# Nanobody variants against a PepSY domain-containing protein

Target, a PepSY domain-containing protein from Pseudomonadota: MKMKYTVITAAAAALIATAGLSAPALATGKMTCDAGPQASWKARAELEAALVTLGWTVKKSKVDGGCYEVYGTTPEGEQVEAYFHPVTLEKLLVSRRGKVLFRKQ

Starting nanobody (VHH): EVQLVESGGGLVQPGGSLRLSCAASGFTLSDYMASWVRQAPGKGLEWIGRINSDGKIRYNPSLKSLVTISRDNSKNTLYLQMNSLRAEDTATYYCARIDPEDFGSLYWGQGTTVTVSS

Modelled complex:
Amino acid sequence: MKMKYTVITAAAAALIATAGLSAPALATGKMTCDAGPQASWKARAELEAALVTLGWTVKKSKVDGGCYEVYGTTPEGEQVEAYFHPVTLEKLLVSRRGKVLFRKQ
Amino acid sequence: EVQLVESGGGLVQPGGSLRLSCAASGFTLSDYMASWVRQAPGKGLEWIGRINSDGKIRYNPSLKSLVTISRDNSKNTLYLQMNSLRAEDTATYYCARIDPEDFGSLYWGQGTTVTVSS
Repeated sequence: MKMKYTVITAAAAALIATAGLSAPALATGKMTCDAGPQASWKARAELEAALVTLGWTVKKSKVDGGCYEVYGTTPEGEQVEAYFHPVTLEKLLVSRRGKVLFRKQ
Repeated sequence: EVQLVESGGGLVQPGGSLRLSCAASGFTLSDYMASWVRQAPGKGLEWIGRINSDGKIRYNPSLKSLVTISRDNSKNTLYLQMNSLRAEDTATYYCARIDPEDFGSLYWGQGTTVTVSS
């Protein structure tokens, strides 16, 4: 991760043709997203870089239920599971040990 | 054109101090949250601290005693003062900006390398 983290181009997403599936709605954990085809998603690395810039510690991130799920520590020091929309990178749900700390309306 | 250019890196002895600068151009630095982040060789990204647009500063608790962040708005420049440096502080140091409500506004500089040689 070095330069120009603000832009993950569509070309970078196309470099790794990893998804043959147009519908990423897999078996879910705590949250599901109907985010459409993965070609429209922002890179997960972009989400991680934004969170670190905001002061998160990111232990792990993955796709779960069509969302980006992040395990990490908030800037306030809380160890959480958090879900983000893969197209907009909007924060959707944050929980700690099953207790909801934030839920987007 | 938005730019963030870090400088001040180099070789320093253990126990030494170093001041890094991040010169911003193409935007007003104080309109954004600005952060220092580092990456040691073979390691993940580590947040050092941030200064909000309103001037409030928050640090990574594990680094708080070793670092000081400041911003000089007249020079559009962010600073990182590091003291009591150790070999594990060897890393590339980046400054970054973000509008917390718009992750597409994220921009990172090229980084400056600090090597703490025993």

The site centered on a target helix running from E46 to L54, flanked by loop residues including K42, G55, E76, T88 and L89, and by F84 on a strand. Numbering is sequential along each chain and follows no antibody scheme.

In the starting design, the binder's CDR3 lay against the helix, while its framework residues V37, L45 and W47 gathered around target V52. Binder S35 and W108 hydrogen-bonded to target T53, binder R50 bonded to the backbone of target L54, and binder R58 formed a salt bridge with target E76.

All structures and binding outcomes here were predicted, and none was measured. Each step mutated the best design so far, the incumbent, and was compared with it.

## 1. F103I

Binder F103, in CDR3, rested on a hydrophobic patch formed by target L47, A50, L51, L54 and L89. Replacing it with isoleucine left the prediction essentially unchanged.

I103 kept only target A50 and L89, while binder L45 picked up target A49. The aromatic ring therefore seemed dispensable, but the starting design remained the incumbent.

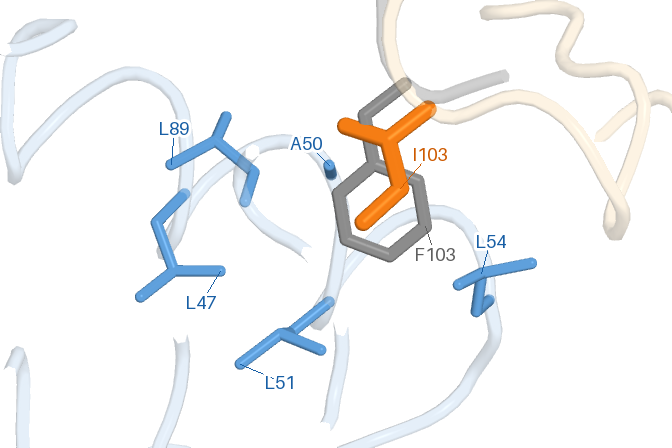
F103I, with the old side chain in gray, the new one in orange, and target L47, A50, L51, L54 and L89 in blue. In every panel, a dashed line is a polar contact in that particular model; only those that persist from model to model count as bonds in the text.

## 2. S35Y and I98V

This step enlarged CDR1 residue S35, which touched target T53 and hydrogen-bonded to its backbone, and shortened CDR3 residue I98, which contacted target A50, T53 and L54. The pair was strongly disfavored by the calculation.

No reliable binding pose emerged. Tyrosine may have crowded the helix, or valine may have covered it too thinly, but the two effects could not be separated.

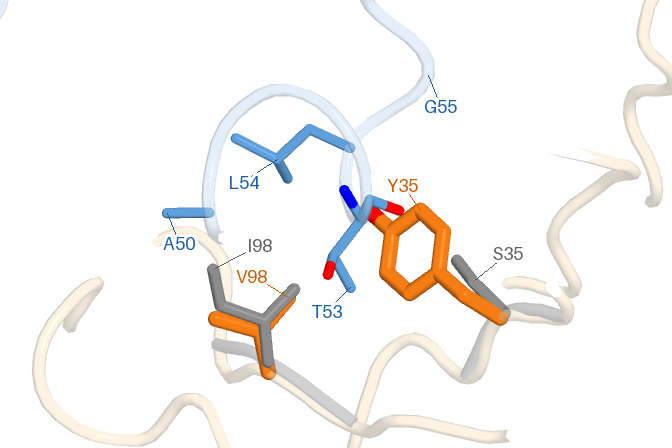
S35Y and I98V overlaid on the earlier design's pose, beside target A50, T53, L54 and G55.

## 3. L106W

Binder L106, in CDR3, lay across target A49, A50 and T53. With tryptophan in its place, the design came out far behind in the prediction.

The variant could not be placed on the target with confidence. The bulky indole plausibly needed more room than this face of the helix offered.

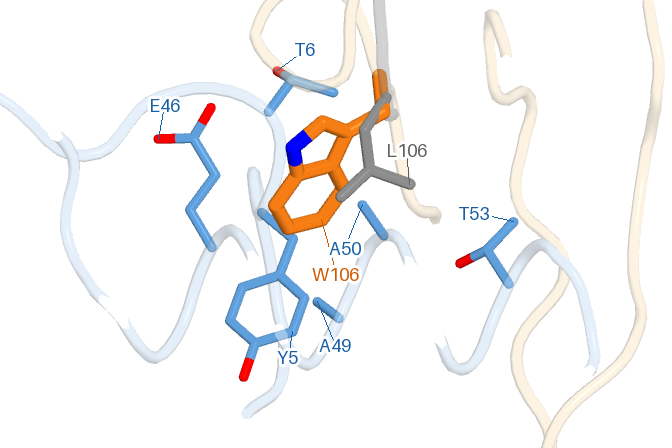
L106W overlaid on the earlier design's pose, near target E46, A49, A50 and T53.

## 4. P100V

Valine replaced the CDR3 proline that leaned on target L54. The predicted effect was negative.

V100 only grazed L54, and the pose shifted. Binder L45 gained target A49, but binder F103 lost target L47, and binder W108 lost its hydrogen bond to target T53. Proline restricts the backbone and may have held the loop in a suitable shape.

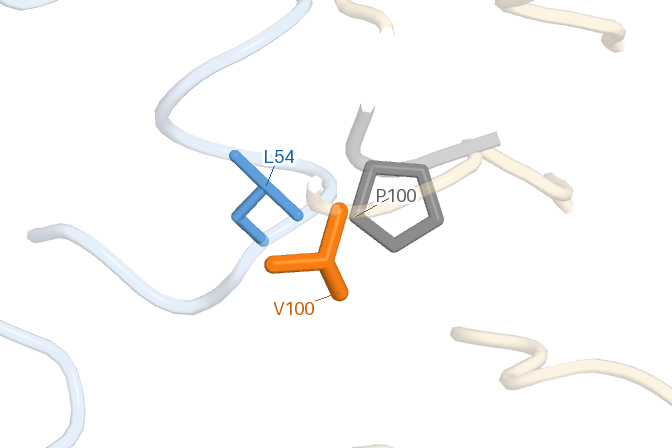
P100V next to target L54.

## 5. L106K

Binder L106, the neighbor of target A49, A50 and T53, was changed to lysine. This variant was predicted to bind much worse.

Its position on the target was uncertain. A likely difficulty was that alanine and threonine methyl groups offer a charged amine little compensation for leaving water.

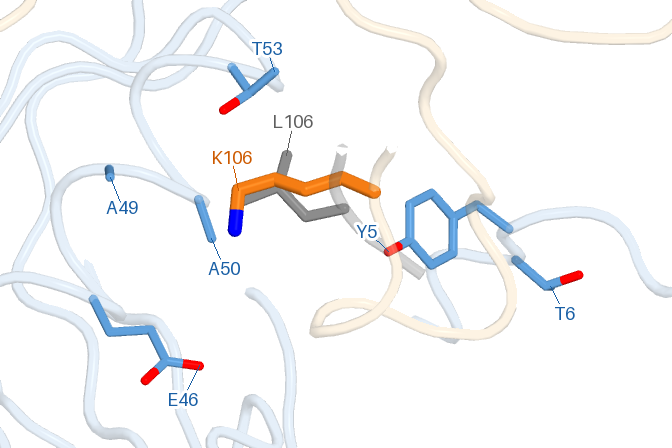
L106K with target residues including E46, A49, A50 and T53.

## 6. I98F

Phenylalanine took the place of binder I98, which spanned target A50, T53 and L54. The mutation was computed to be unfavorable.

F98 still reached A50 and L54 but left T53, and the hydrogen bond from binder W108 to that threonine disappeared. The rigid ring probably disturbed the close fit around T53.

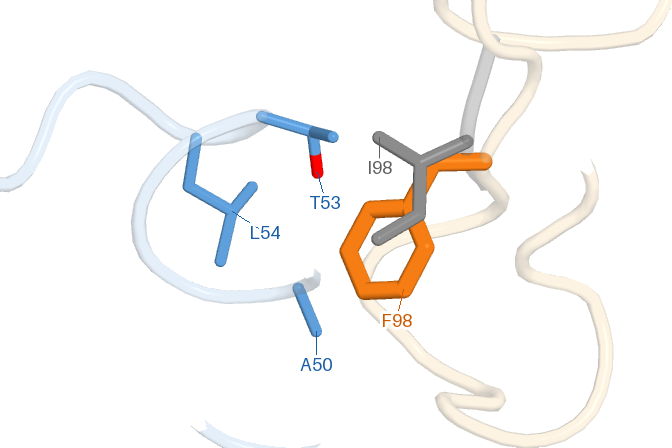
I98F against target A50, T53 and L54.

## 7. P100W and G104T

Two CDR3 residues changed together: P100, which contacted target L54, and G104, which had no consistent partner. The double mutant came out behind.

W100 stayed on L54, while T104 merely brushed target K42 and T88. The pose moved, bringing binder L45 onto target A49 and binder F103 onto target F84. Altered loop geometry may have outweighed these additions, though neither mutation could be blamed alone.

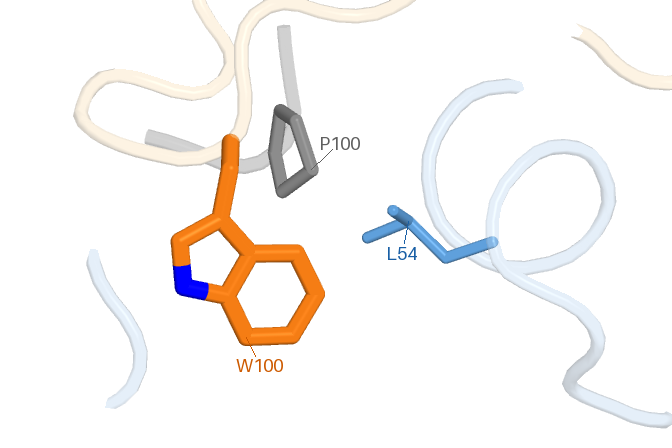
P100W beside target L54.

## 8. F103L

Leucine was substituted for binder F103 on the patch of target L47, A50, L51, L54 and L89. The calculation favored it, and F103L entered the incumbent.

L103 retained target A50, L54 and L89, gave up L47 and L51, and reached F84. Binder L45 also gained target A49, but that had happened with isoleucine too, without a net benefit. Leucine's shape apparently suited the space between helix and strand better than either alternative.

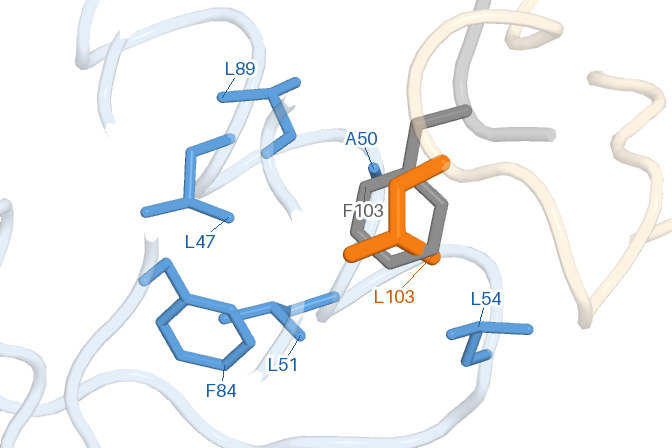
F103L among target L47, A50, L51, L54, F84 and L89.

## 9. S35T

Binder S35, which sat against target T53 and bonded to its backbone, received an extra methyl group by mutation to threonine. The variant was predicted to bind worse.

T35 preserved both interactions, and binder R58 added packing and a backbone hydrogen bond with target P75. The contacts did not explain the loss.

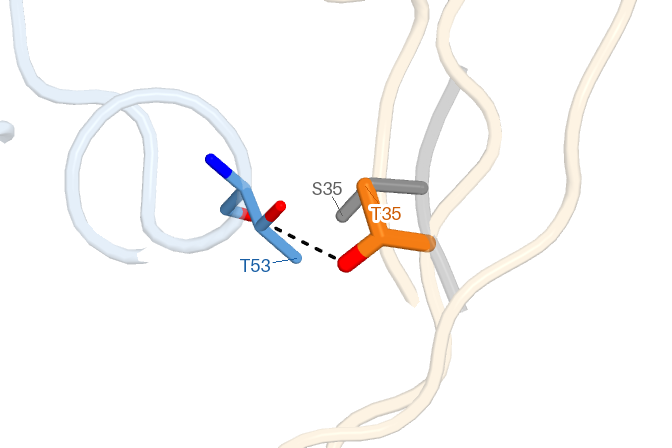
S35T alongside target T53.

## 10. G104L

In the incumbent, binder G104 made only glancing contact with target K42, E46 and L89. Introducing leucine had a large positive predicted effect, and the mutation was carried forward with F103L.

L104 settled against target K42, T88 and L89. It probably buried nonpolar surface that glycine had left open, including the hydrocarbon stretch of the lysine, and so extended the interface onto the target's loops.

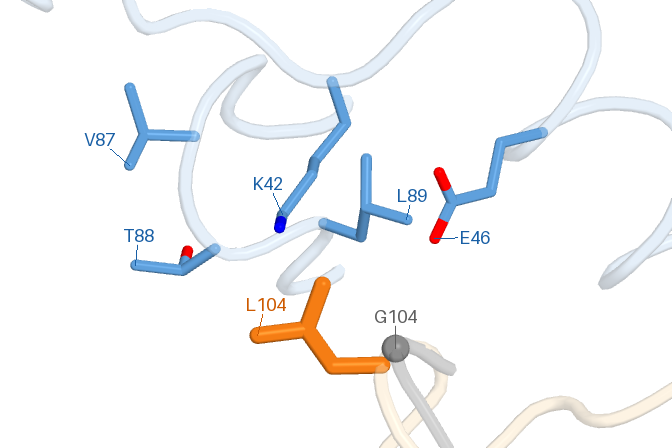
G104L with target K42, E46, V87, T88 and L89.

## 11. L106F

Binder L106, still on target A49, A50 and T53, became phenylalanine. The variant came out about level with the incumbent, which was retained.

F106 kept those partners and added target E46, while binder L103 lost target A50. The gain and loss may have offset each other, suggesting that a single nonpolar ring was tolerable here.

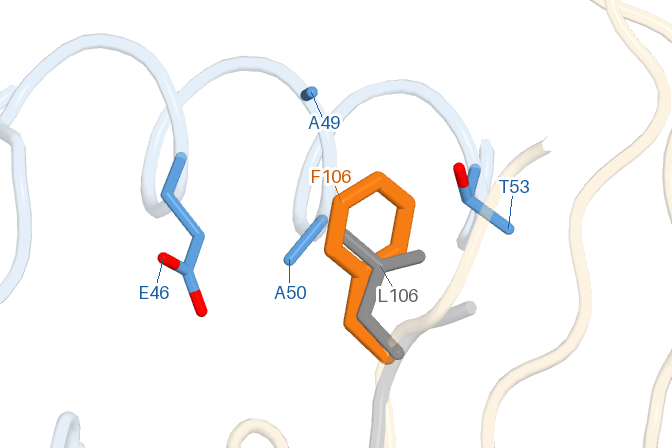
L106F facing target E46, A49, A50 and T53.

## 12. S35Y

Tyrosine was now introduced alone at binder S35, the backbone partner of target T53. It was disfavored by the calculation.

Y35 touched target T53 and L54 without the hydrogen bond, and the pose shifted. Binder W47 bonded to the T53 backbone instead, and binder L103 reached target L51. However, binder M33 left target L54, and binder A96 and I98 left T53, consistent with the ring displacing its neighbors. The penalty was milder than in step 2, but the incumbent had changed, so the difference could not be assigned to I98V.

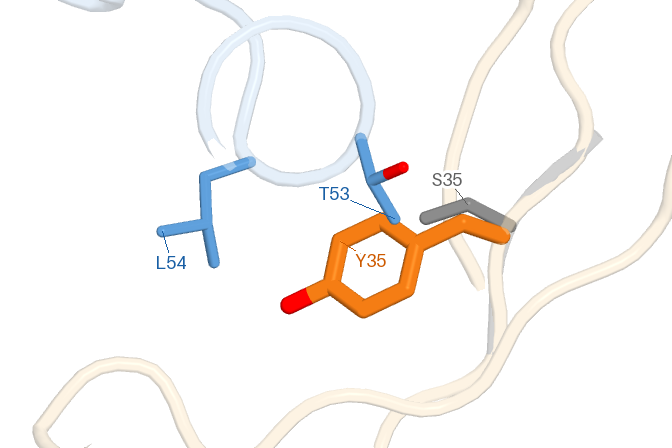
S35Y near target T53 and L54, with the previous binder superimposed on the new pose.

## 13. S35N

Asparagine exchanged the hydroxyl of binder S35, at target T53, for a longer amide. The predicted effect was negative.

N35 remained against T53, but the backbone hydrogen bond passed to binder W47. Binder M33, V37 and A96 lost target L54, V52 and T53, respectively. Polarity alone seemed insufficient without serine's compact geometry.

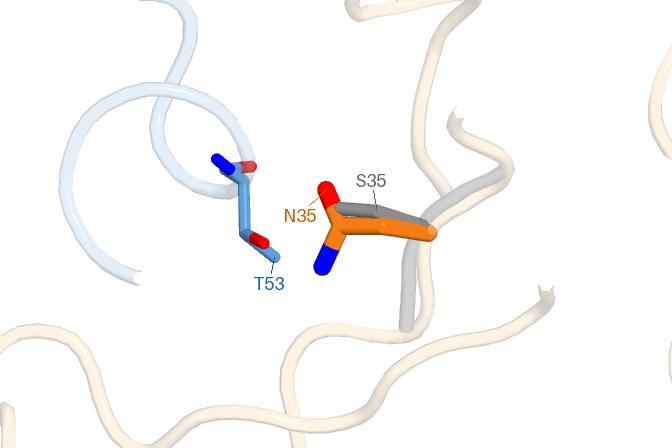
S35N at target T53, with the previous binder superimposed on the new pose.

## 14. S35L

Leucine put a nonpolar side chain where binder S35 had bonded to the target T53 backbone. This was computed to be highly unfavorable.

L35 contacted T53, as did binder W108, but the leucine side chain could not hydrogen-bond. Binder V37, A96 and I98 lost target V52, T53 and A50, respectively. Extra bulk and a missing polar partner likely compounded each other.

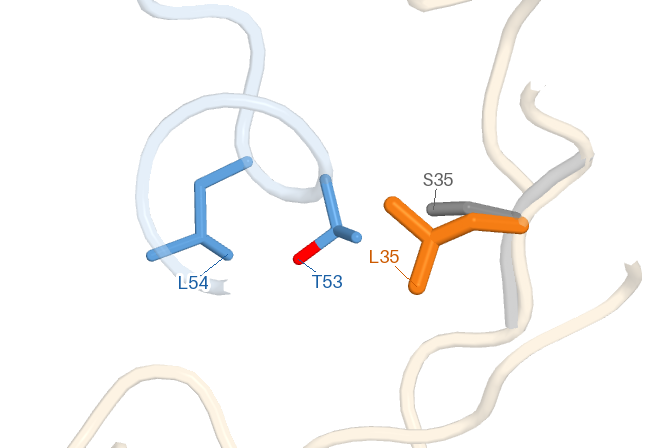
S35L by target T53 and L54, with the previous binder superimposed on the new pose.

## 15. I98L

Binder I98, in contact with target A50, T53 and L54, was swapped for its isomer leucine. Predicted binding hardly moved, and the incumbent kept isoleucine.

L98 held T53 and L54 but lost A50, while binder M33 gained target T53. Aliphatic character and size seemed to matter more than the exact branching.

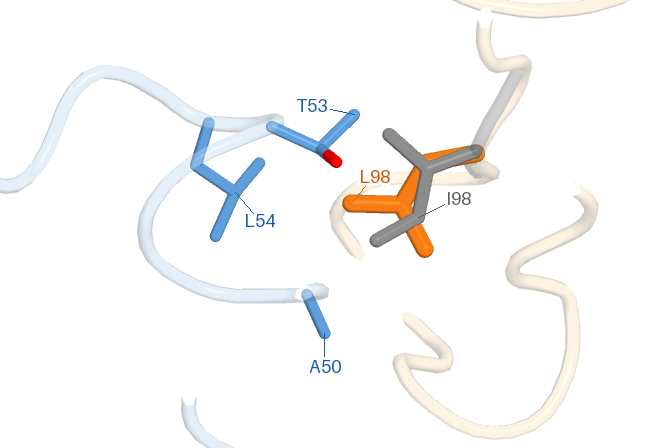
I98L beside target A50, T53 and L54.

## 16. L104Y

Tyrosine replaced binder L104, which nestled against target K42, T88 and L89. The variant fell far behind in the prediction.

Y104 kept K42 and T88 and hydrogen-bonded to the backbone of target V87, but lost L89. The new polar bond was apparently a poor exchange for leucine-to-leucine packing.

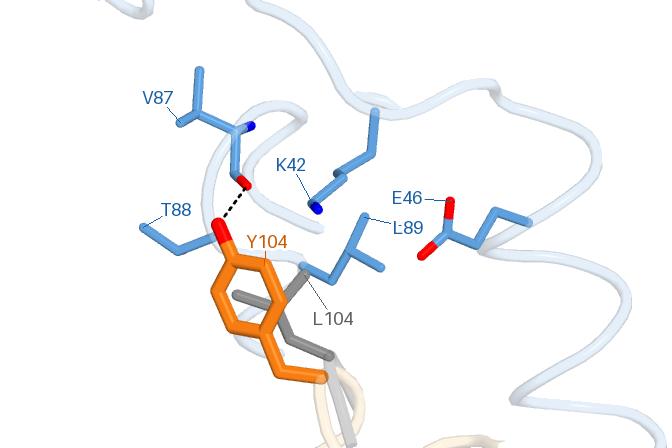
L104Y amid target K42, E46, V87, T88 and L89.

## 17. M33L and D99R

Binder M33, in CDR1, rested on target L54, whereas D99, in CDR3, had no stable target contact. Mutated to leucine and arginine, respectively, they came out ahead in the prediction, and both changes were kept.

L33 only skimmed target T53 and L54, and R99 found no steady partner. The contacts left the gain unexplained, and neither mutation was tested alone.

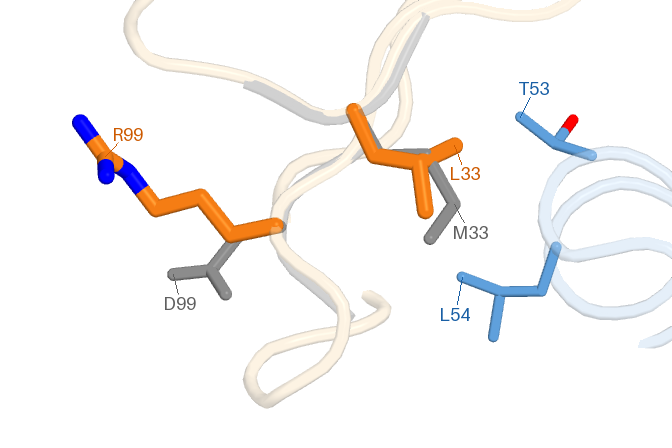
M33L and D99R with target T53 and L54, the previous binder superimposed on the new pose.

## The resulting design

The best design in the series carried M33L, D99R, F103L and G104L. It was predicted to bind far better than the start, with a confidently modelled interface.

Final sequence: EVQLVESGGGLVQPGGSLRLSCAASGFTLSDYLASWVRQAPGKGLEWIGRINSDGKIRYNPSLKSLVTISRDNSKNTLYLQMNSLRAEDTATYYCARIRPEDLLSLYWGQGTTVTVSS

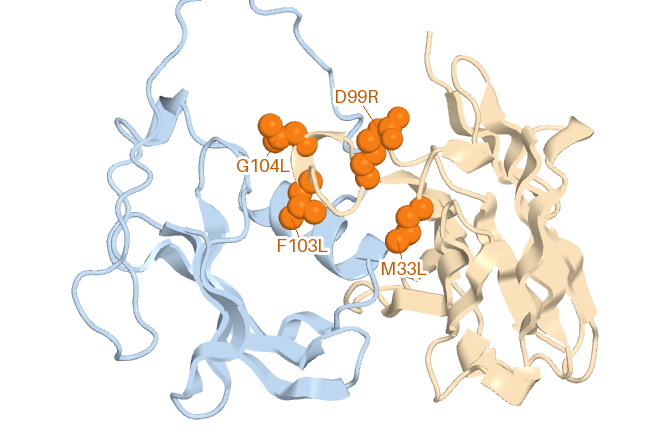
The whole final complex, with the target in pale blue, the binder in pale orange, and side chains that differ from the start as orange spheres.

## What the predictions favored on this target

The predictions favored a largely hydrophobic surface fitted around the target helix and anchored by hydrogen bonds. Binder S35 and W108 bonded to target T53, binder R50 bonded to the target L54 backbone, and binder V37, L45 and W47 enclosed target V52. Of these, only position 35 was varied, and its small serine was preferred to threonine, asparagine, tyrosine and especially leucine.

In the binder's CDR3, the calculations favored medium-sized nonpolar side chains: leucine at 103 toward target F84 and L89, and above all leucine at 104 against target K42, T88 and L89. Along the helix, binder position 98 accepted isoleucine or leucine, 106 accepted leucine or phenylalanine, and 100 did best as proline. Binder L33 and R99 were supported only as a pair.

The predictions argued against enlarging binder S35, replacing P100, or placing phenylalanine at 98, tyrosine at 104, or tryptophan or lysine at 106.